# Mutating a minibinder against a GNAT-family acetyltransferase

The target is a GNAT-family acetyltransferase from *Pediococcus pentosaceus*.

Target sequence: MHIRKYQITDEDSTLMMISKSIRETNQKDYNQKQIEVWSNIDKQKWKKSTLNNIALVAINSSGVIGFADMSTSGYLDHLFVHPKYQRQRIATSLVNKLEQTITSSEYSTYASITAVPFFEKMGYHIIHTNCALLRNTYFLNYKMVK

Starting binder sequence: SRRARYARELAELRDALRRFREARRRGEPVEAEVGGVRYRAARHPPQSFLERHRELLAALGEETADHPV

All structures and binding effects described here are computed, not measured.

1. Glu51, in the binder's second helix, rests against the target's Tyr138. What does Glu51→Arg do? The mutant is predicted to bind more tightly and becomes the current lead. Arg51 still lies against Tyr138, but the binder shifts: its Arg14 gains hydrogen bonds to the target's His128 and Thr129 backbone, while its Leu57 and Leu60 lose their backbone bonds to Thr129. Arginine may suit an aromatic neighbor better than glutamate does, though the gain could also come from the new pose.

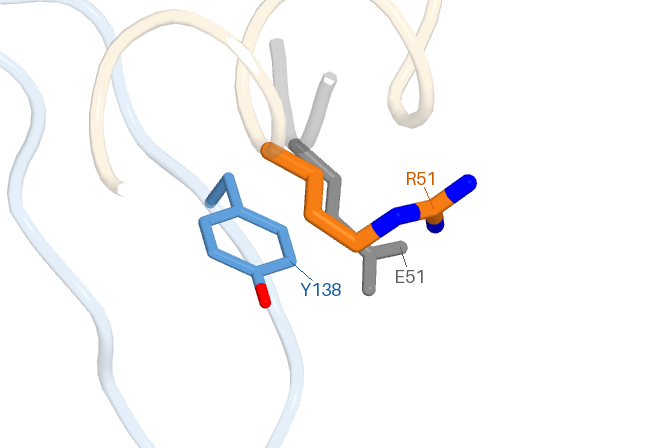
Glu51→Arg beside the target's Tyr138, with the old side chain gray, the new one orange and target residues blue. Throughout, dashed lines are the polar contacts of just the one model drawn; the description keeps to bonds found in a majority of the models.

2. In the second helix, the binder's Leu50 and Arg51 both touch the target's Tyr138. How does Leu50→Ile/Arg51→Gln fare? The predicted effect is negative. Both new residues keep that contact, and Ile50 also meets the target's Cys131, Phe139 and Leu140, but the binder's Gln47 trades its hydrogen bond to the Tyr138 backbone for one to the target's Gln34. Either the altered branching or the lost charge could be responsible.

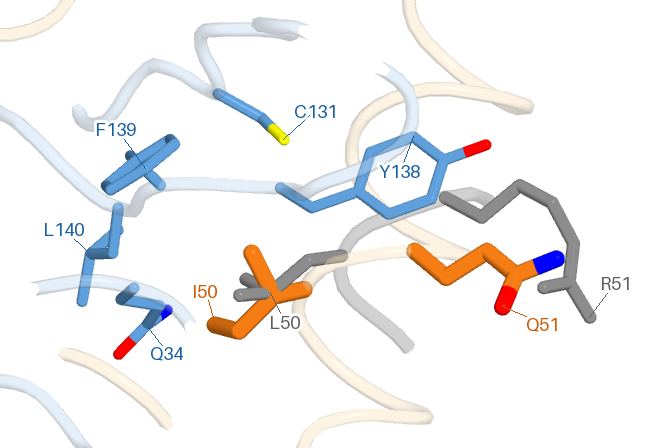
Leu50→Ile/Arg51→Gln with the target's Gln34, Cys131, Tyr138, Phe139 and Leu140.

3. The binder's Leu17, in the first helix, sits against the target's Thr129 and Leu140, and Pro68, in its tail, against the target's Trp38. What follows from Leu17→Lys/Pro68→Gln? The mutant is predicted to bind far more weakly. It has no reliable placement on the target, so its contacts cannot be read. Putting polar side chains at these nonpolar contacts is a plausible cause, but their shares cannot be separated.

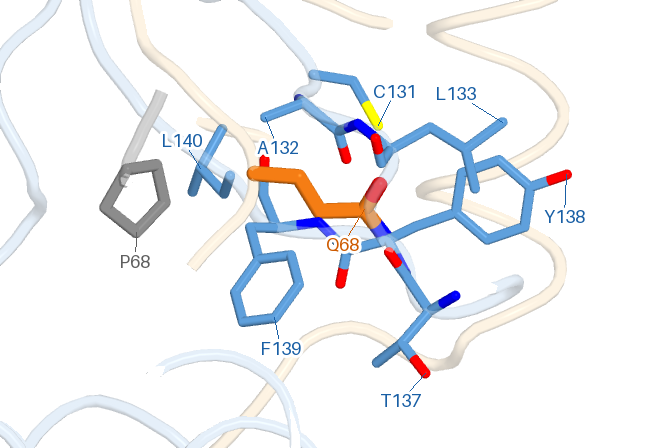
Pro68→Gln, with the mutant laid onto the lead's pose, near target residues including Leu133, Tyr138 and Leu140.

4. Asp15, in the binder's first helix, has no lasting target contact, while its Arg51 leans on the target's Tyr138. What is the effect of Asp15→Glu/Arg51→Glu? The predicted effect is strongly negative. Glu15 stays clear of the target and Glu51 still touches Tyr138, but the pose shifts and the binder's Arg14 loses its hydrogen bonds to the target's His128 and Thr129 backbone. This mirrors the first mutant, making the return to glutamate at 51 the likelier cause.

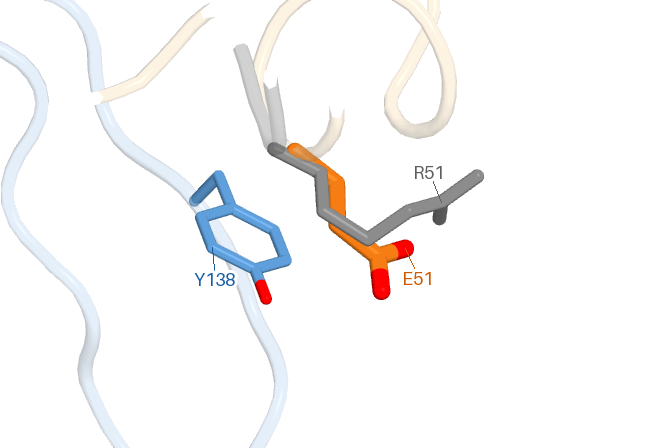
Arg51→Glu beside the target's Tyr138.

5. The binder's Arg24, in the first helix, forms a salt bridge with the target's Asp29 and a hydrogen bond to its Lys28 backbone. The binder's loop residue Thr64 grazes the target's Asn130 and Cys131. How does Arg24→Leu/Thr64→His compare? It is predicted to bind more weakly. His64 gains a hydrogen bond to the target's Tyr110, but Leu24 makes no stable contact. The lost charge pairing probably outweighs the new bond.

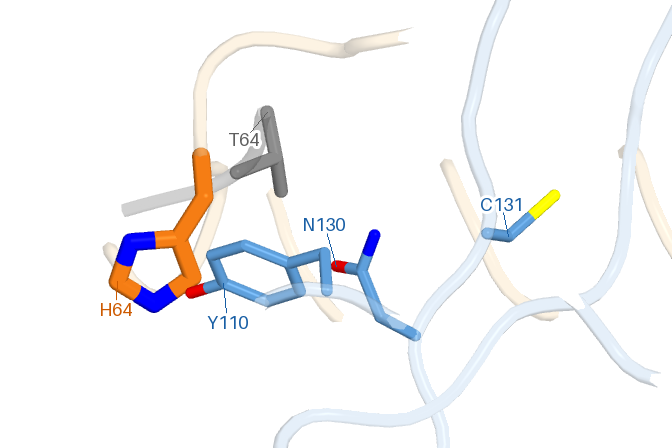
Thr64→His with the target's Tyr110, Asn130 and Cys131.

6. From the first helix, the binder's Arg14 hydrogen-bonds to the target's His128 and Thr129, while its loop residue His44 lies along the target's Asp29, Tyr30 and Asn31. What happens with Arg14→Ser/His44→Arg? Predicted binding is much weaker, and no trustworthy pose emerges. Serine is probably too short to replace arginine's bonds, and Arg44 lacks the ring that lay along the target loop. Either could explain the loss.

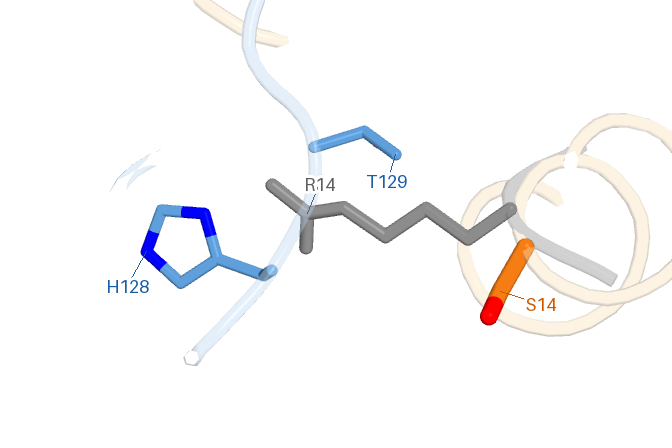
Arg14→Ser, with the mutant laid onto the lead's pose, beside the target's His128 and Thr129.

7. His53, in the binder's second helix, hydrogen-bonds to the target's Thr129 and also contacts Asn130 and Cys131 on that strand. What does His53→Ile do? The predicted effect is negative. Ile53 only brushes Cys131, and the binder's Arg14 loses a hydrogen bond to Thr129 as well. The site seems to favor a side chain that can both lie along the strand and bond to it.

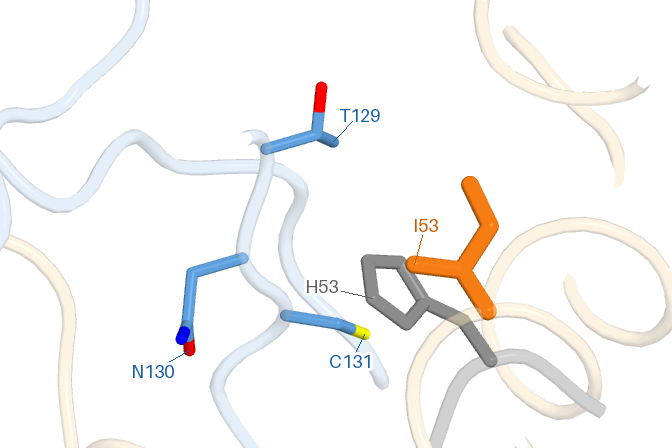
His53→Ile with the target's Thr129, Asn130 and Cys131.

8. Phe20, in the binder's first helix, makes no consistent target contact, and its His44 lies along the target's Asp29, Tyr30 and Asn31. How does Phe20→Trp/His44→Phe fare? It is predicted to bind far more tightly and becomes the current lead, retaining Arg51. Trp20 reaches the target's Ile113 and Leu140, Phe44 keeps the histidine's partners, and the binder's Arg21 gains contact with the target's Tyr142. Tryptophan's larger ring plausibly covers nonpolar surface that Phe20 could not reach, but Phe44 may contribute too.

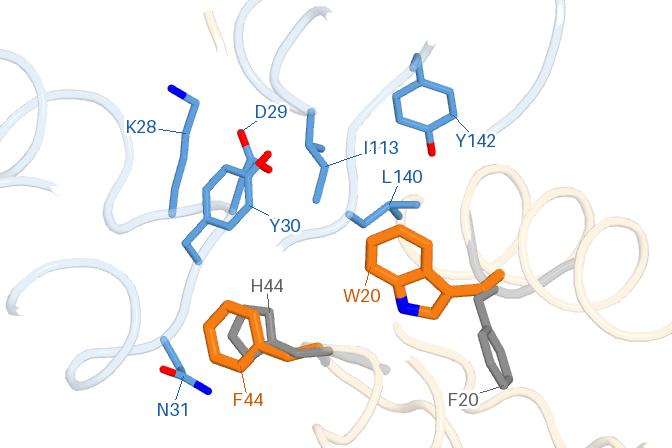
Phe20→Trp/His44→Phe with target residues including Asp29, Tyr30, Asn31, Ile113 and Leu140.

9. The binder's Leu50 now nestles against the target's Tyr138, Phe139 and Leu140, and its His53 still bonds to the target's Thr129. What comes of Leu50→Trp/His53→Tyr? The predicted effect is strongly negative. Trp50 swaps Phe139 for the target's Cys131, while Tyr53 keeps the Thr129 bond but loses the target's Asn130. The binder's Arg14 also loses its bonds to the target's His128 and Thr129 backbone. The larger rings may together crowd this part of the interface.

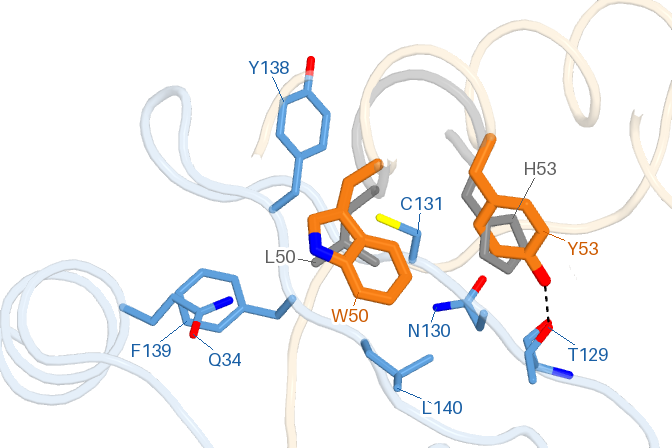
Leu50→Trp/His53→Tyr with target residues including Thr129, Cys131, Tyr138 and Phe139.

10. Ala32, on a binder strand, has no persistent target contact, whereas His67, in the tail, hydrogen-bonds to the target's Asp77 and His78. What does Ala32→Val/His67→Lys do? The mutant is predicted to bind more weakly. Val32 stays off the target, and Lys67 only skims the target's Asp77, Ala132 and Asn141. The hydrogen bonds are the visible loss, but this pair alone cannot show which mutation matters.

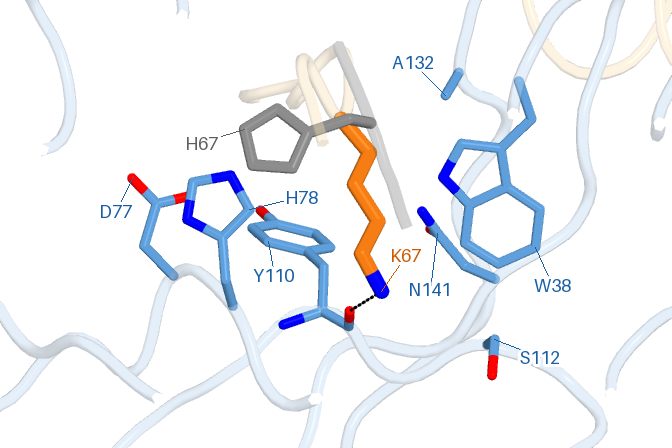
His67→Lys with target residues including Asp77, His78, Ala132 and Asn141.

11. Pro68, in the binder's tail, tucks against the target's Trp38 and Ser112. What is the effect of Pro68→Val? Binding is predicted to be much weaker. Val68 holds no steady contact, the pose shifts, and the binder's Arg14 loses its bonds to the target's His128 and Thr129 backbone. Since valine is also small and nonpolar, proline's ring shape and backbone rigidity are probably what seat the tail.

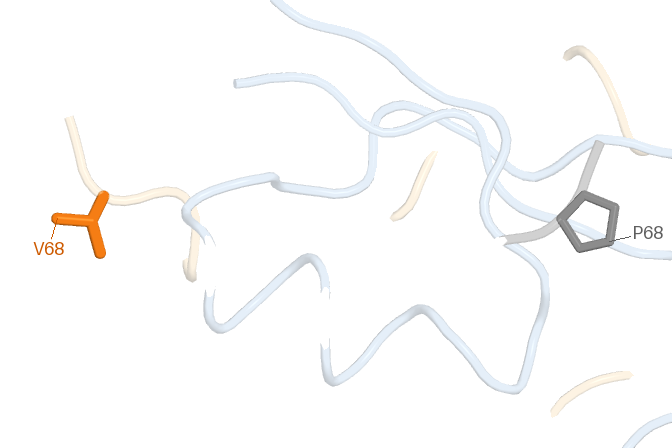
Pro68→Val, with the old binder laid onto the new pose and no target residue close enough to be drawn.

12. The binder's Arg51 touches the target's Tyr138. One helical turn along, Arg54 contacts the target's Cys131, Leu133 and Tyr138 and hydrogen-bonds to the Cys131 backbone. How does Arg51→Val/Arg54→Val compare? The predicted effect is negative. The valines keep the same neighbors, but the Cys131 bond disappears, as does the bond from the binder's Gln47 to the Tyr138 backbone. Nonpolar contact alone seems not to replace these arginines, although neither mutation is isolated.

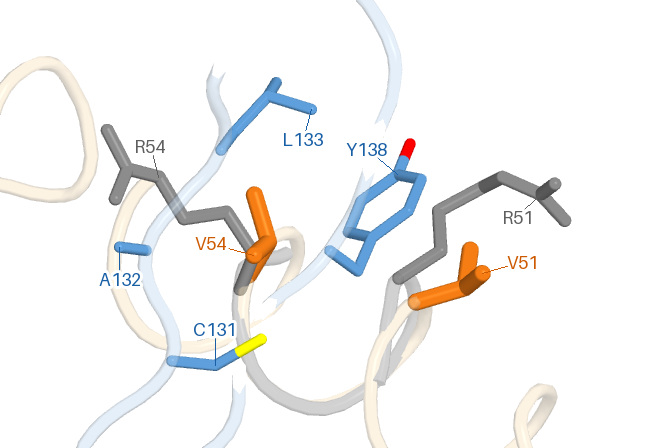
Arg51→Val/Arg54→Val with the target's Cys131, Ala132, Leu133 and Tyr138.

13. The binder's loop residue Glu63 lightly touches the target's Tyr110 and Asn130, and its His67 bonds to the target's Asp77 and His78. What happens with Glu63→Lys/His67→Lys? Predicted binding is about unchanged, and the current lead stays. Lys63 is as peripheral as the glutamate, while Lys67 loses the hydrogen bonds and makes only glancing contacts. Neither the charge at 63 nor those bonds appear essential.

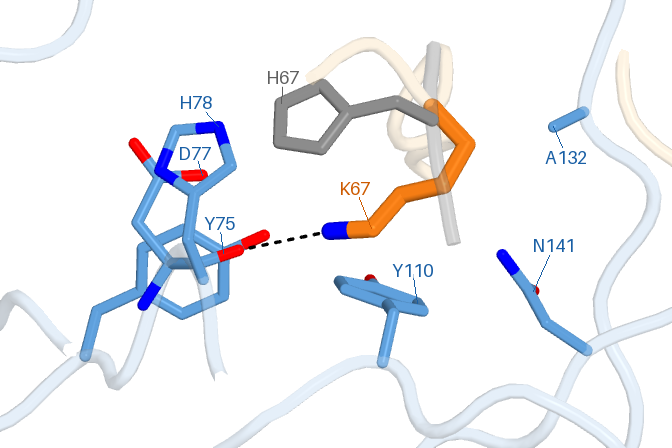
His67→Lys with target residues including Tyr75, Asp77, His78 and Asn141.

14. Ala42, in a binder loop, has no regular target partner, while the binder's His67 bonds to the target's Asp77 and His78. What does Ala42→Gly/His67→Lys do? The predicted effect is neutral, so neither mutation is kept. Gly42 remains out of contact, and Lys67 rests against His78 without hydrogen bonds. The loop apparently tolerates glycine's extra flexibility.

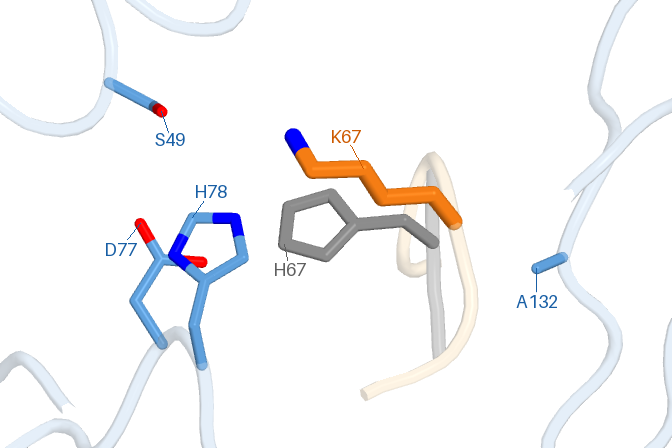
His67→Lys with the target's Ser49, Asp77, His78 and Ala132.

15. The binder's Leu50 contacts the target's Tyr138, Phe139 and Leu140, and its Glu63 grazes the target's Tyr110 and Asn130. How does Leu50→Phe/Glu63→Asp fare? It is predicted to bind far more weakly. Asp63 falls out of contact, and Phe50 exchanges Phe139 for the target's Cys131. The pose shifts, costing the binder's Arg14 its bonds to the target's His128 and Thr129 backbone. The resemblance to the Trp50 mutant suggests that an aromatic ring fits poorly at 50, though Asp63 is not cleared.

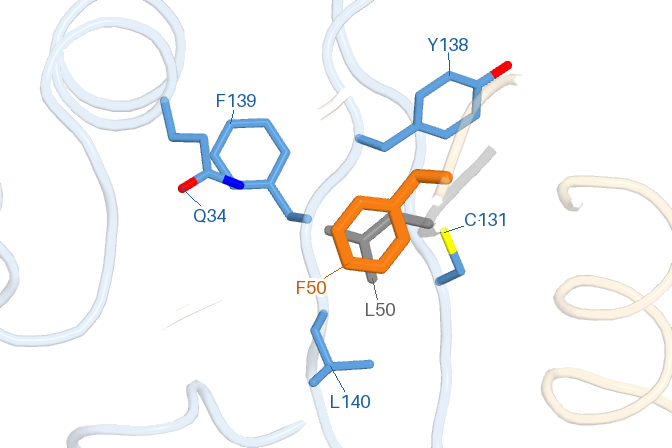
Leu50→Phe with the target's Gln34, Cys131, Tyr138, Phe139 and Leu140.

16. The binder's loop residue Pro45 just reaches the target's Leu140, and Gln47, in its second helix, lies against the target's Tyr138 and hydrogen-bonds to its backbone. What follows from Pro45→Ile/Gln47→His? Predicted binding stays much the same, and the current lead stands. Ile45 makes fuller contact with Leu140, while His47 touches Tyr138 without the bond. The binder's Arg43 gains bonds to the backbone of the target's Gln27 and Lys28, and its Leu50 loses the target's Phe139. Gains and losses may cancel.

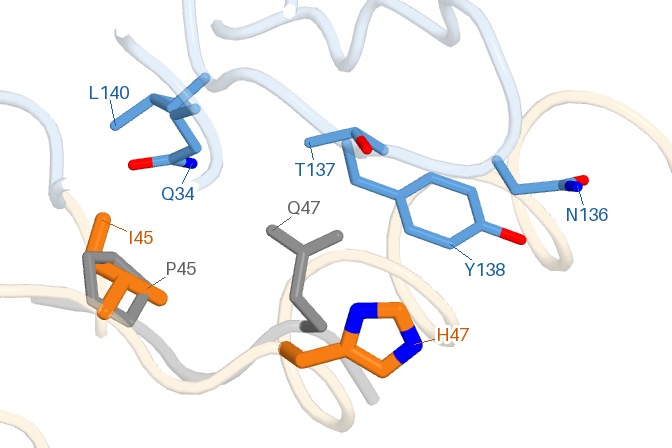
Pro45→Ile/Gln47→His with target residues including Gln34, Tyr138 and Leu140.

17. The binder's Gln47 both touches the target's Tyr138 and bonds to its backbone. What does Gln47→Phe do? The predicted effect is negative. Phe47 keeps the contact but cannot make the bond, and the binder's Leu50 again loses the target's Phe139. The His47 mutant shared these losses without a net cost, perhaps because histidine is polar or because Ile45 compensated.

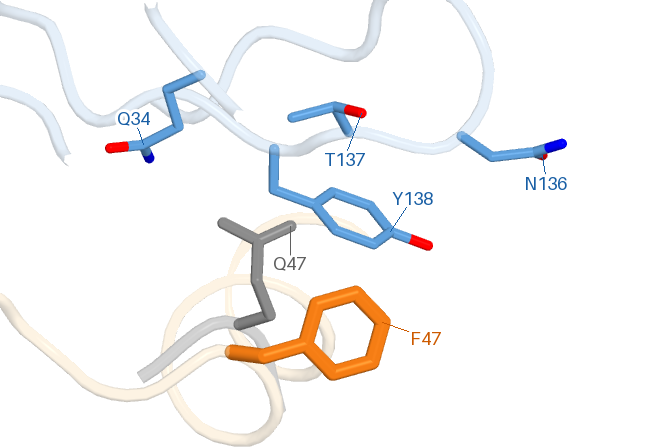
Gln47→Phe with the target's Gln34, Asn136, Thr137 and Tyr138.

18. The binder's His67 lies against the target's Asp77 and His78 and hydrogen-bonds to both. What does His67→Lys do by itself? Predicted binding is essentially unchanged, and the mutation is not kept. Lys67 retains only contact with His78, so the bonds seem dispensable, at least when a positive side chain sits near Asp77. This points to Val32, alone or in combination, as the source of the loss in mutant 10, for reasons the contacts do not reveal.

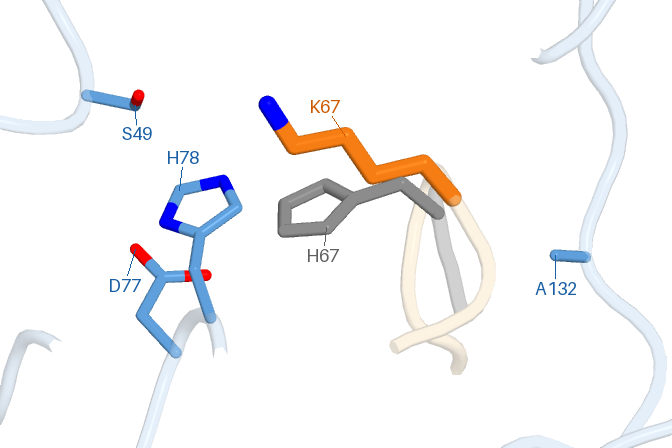
His67→Lys alone, with the target's Ser49, Asp77, His78 and Ala132.

The best design overall is mutant 8, which carries Phe20→Trp/His44→Phe/Glu51→Arg. It is predicted to bind far more tightly than the starting binder, with a confidently modelled interface.

Final binder sequence: SRRARYARELAELRDALRRWREARRRGEPVEAEVGGVRYRAARFPPQSFLRRHRELLAALGEETADHPV

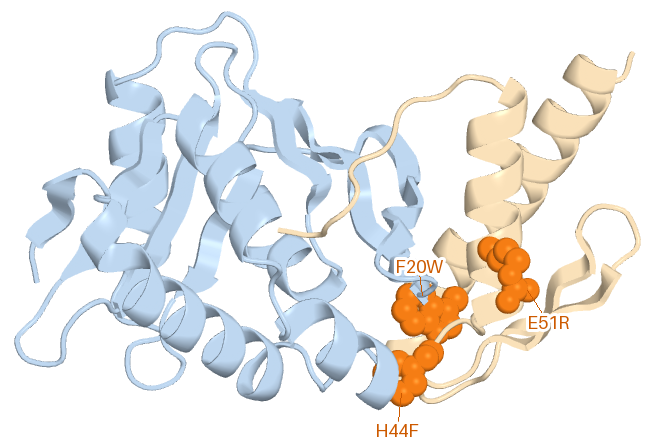
The whole final complex, with the target pale blue, the binder pale orange and the side chains that differ from the start as orange spheres.

What does this target want from a binder? Along its strands from His128 to Tyr142, the predictions favor hydrogen bonding combined with closely fitted nonpolar contact. The binder's Arg14 and His53 bond to the target's Thr129, and its Arg54 and Gln47 to the backbones of the target's Cys131 and Tyr138. Arginine is favored at binder position 51, beside Tyr138, and leucines at 17 and 50, against the target's Leu140. Arg14's bond to the target's His128 is lost in several of the mutants predicted to be weakest.

Elsewhere, the predictions favor the binder's Trp20 and Phe44 as a pair, the first on the target's Ile113 and Leu140 and the second along its Asp29–Asn31 loop. They also favor a positive charge at binder position 24, facing Asp29, and proline at 68, against the target's Trp38. The neighboring Val69 ties the tail to the target's Tyr110 and Ser112 through backbone bonds, though it is never varied.

The predictions most directly disfavor glutamate at binder position 51, phenylalanine at 47, isoleucine at 53 and valine at 68. On evidence from paired mutations only, they also disfavor aromatic rings at 50, lysine at 17 and short replacements for the interface arginines. Position 67 tolerates lysine, and 42 and 63 appear to tolerate glycine and lysine respectively, with no predicted gain.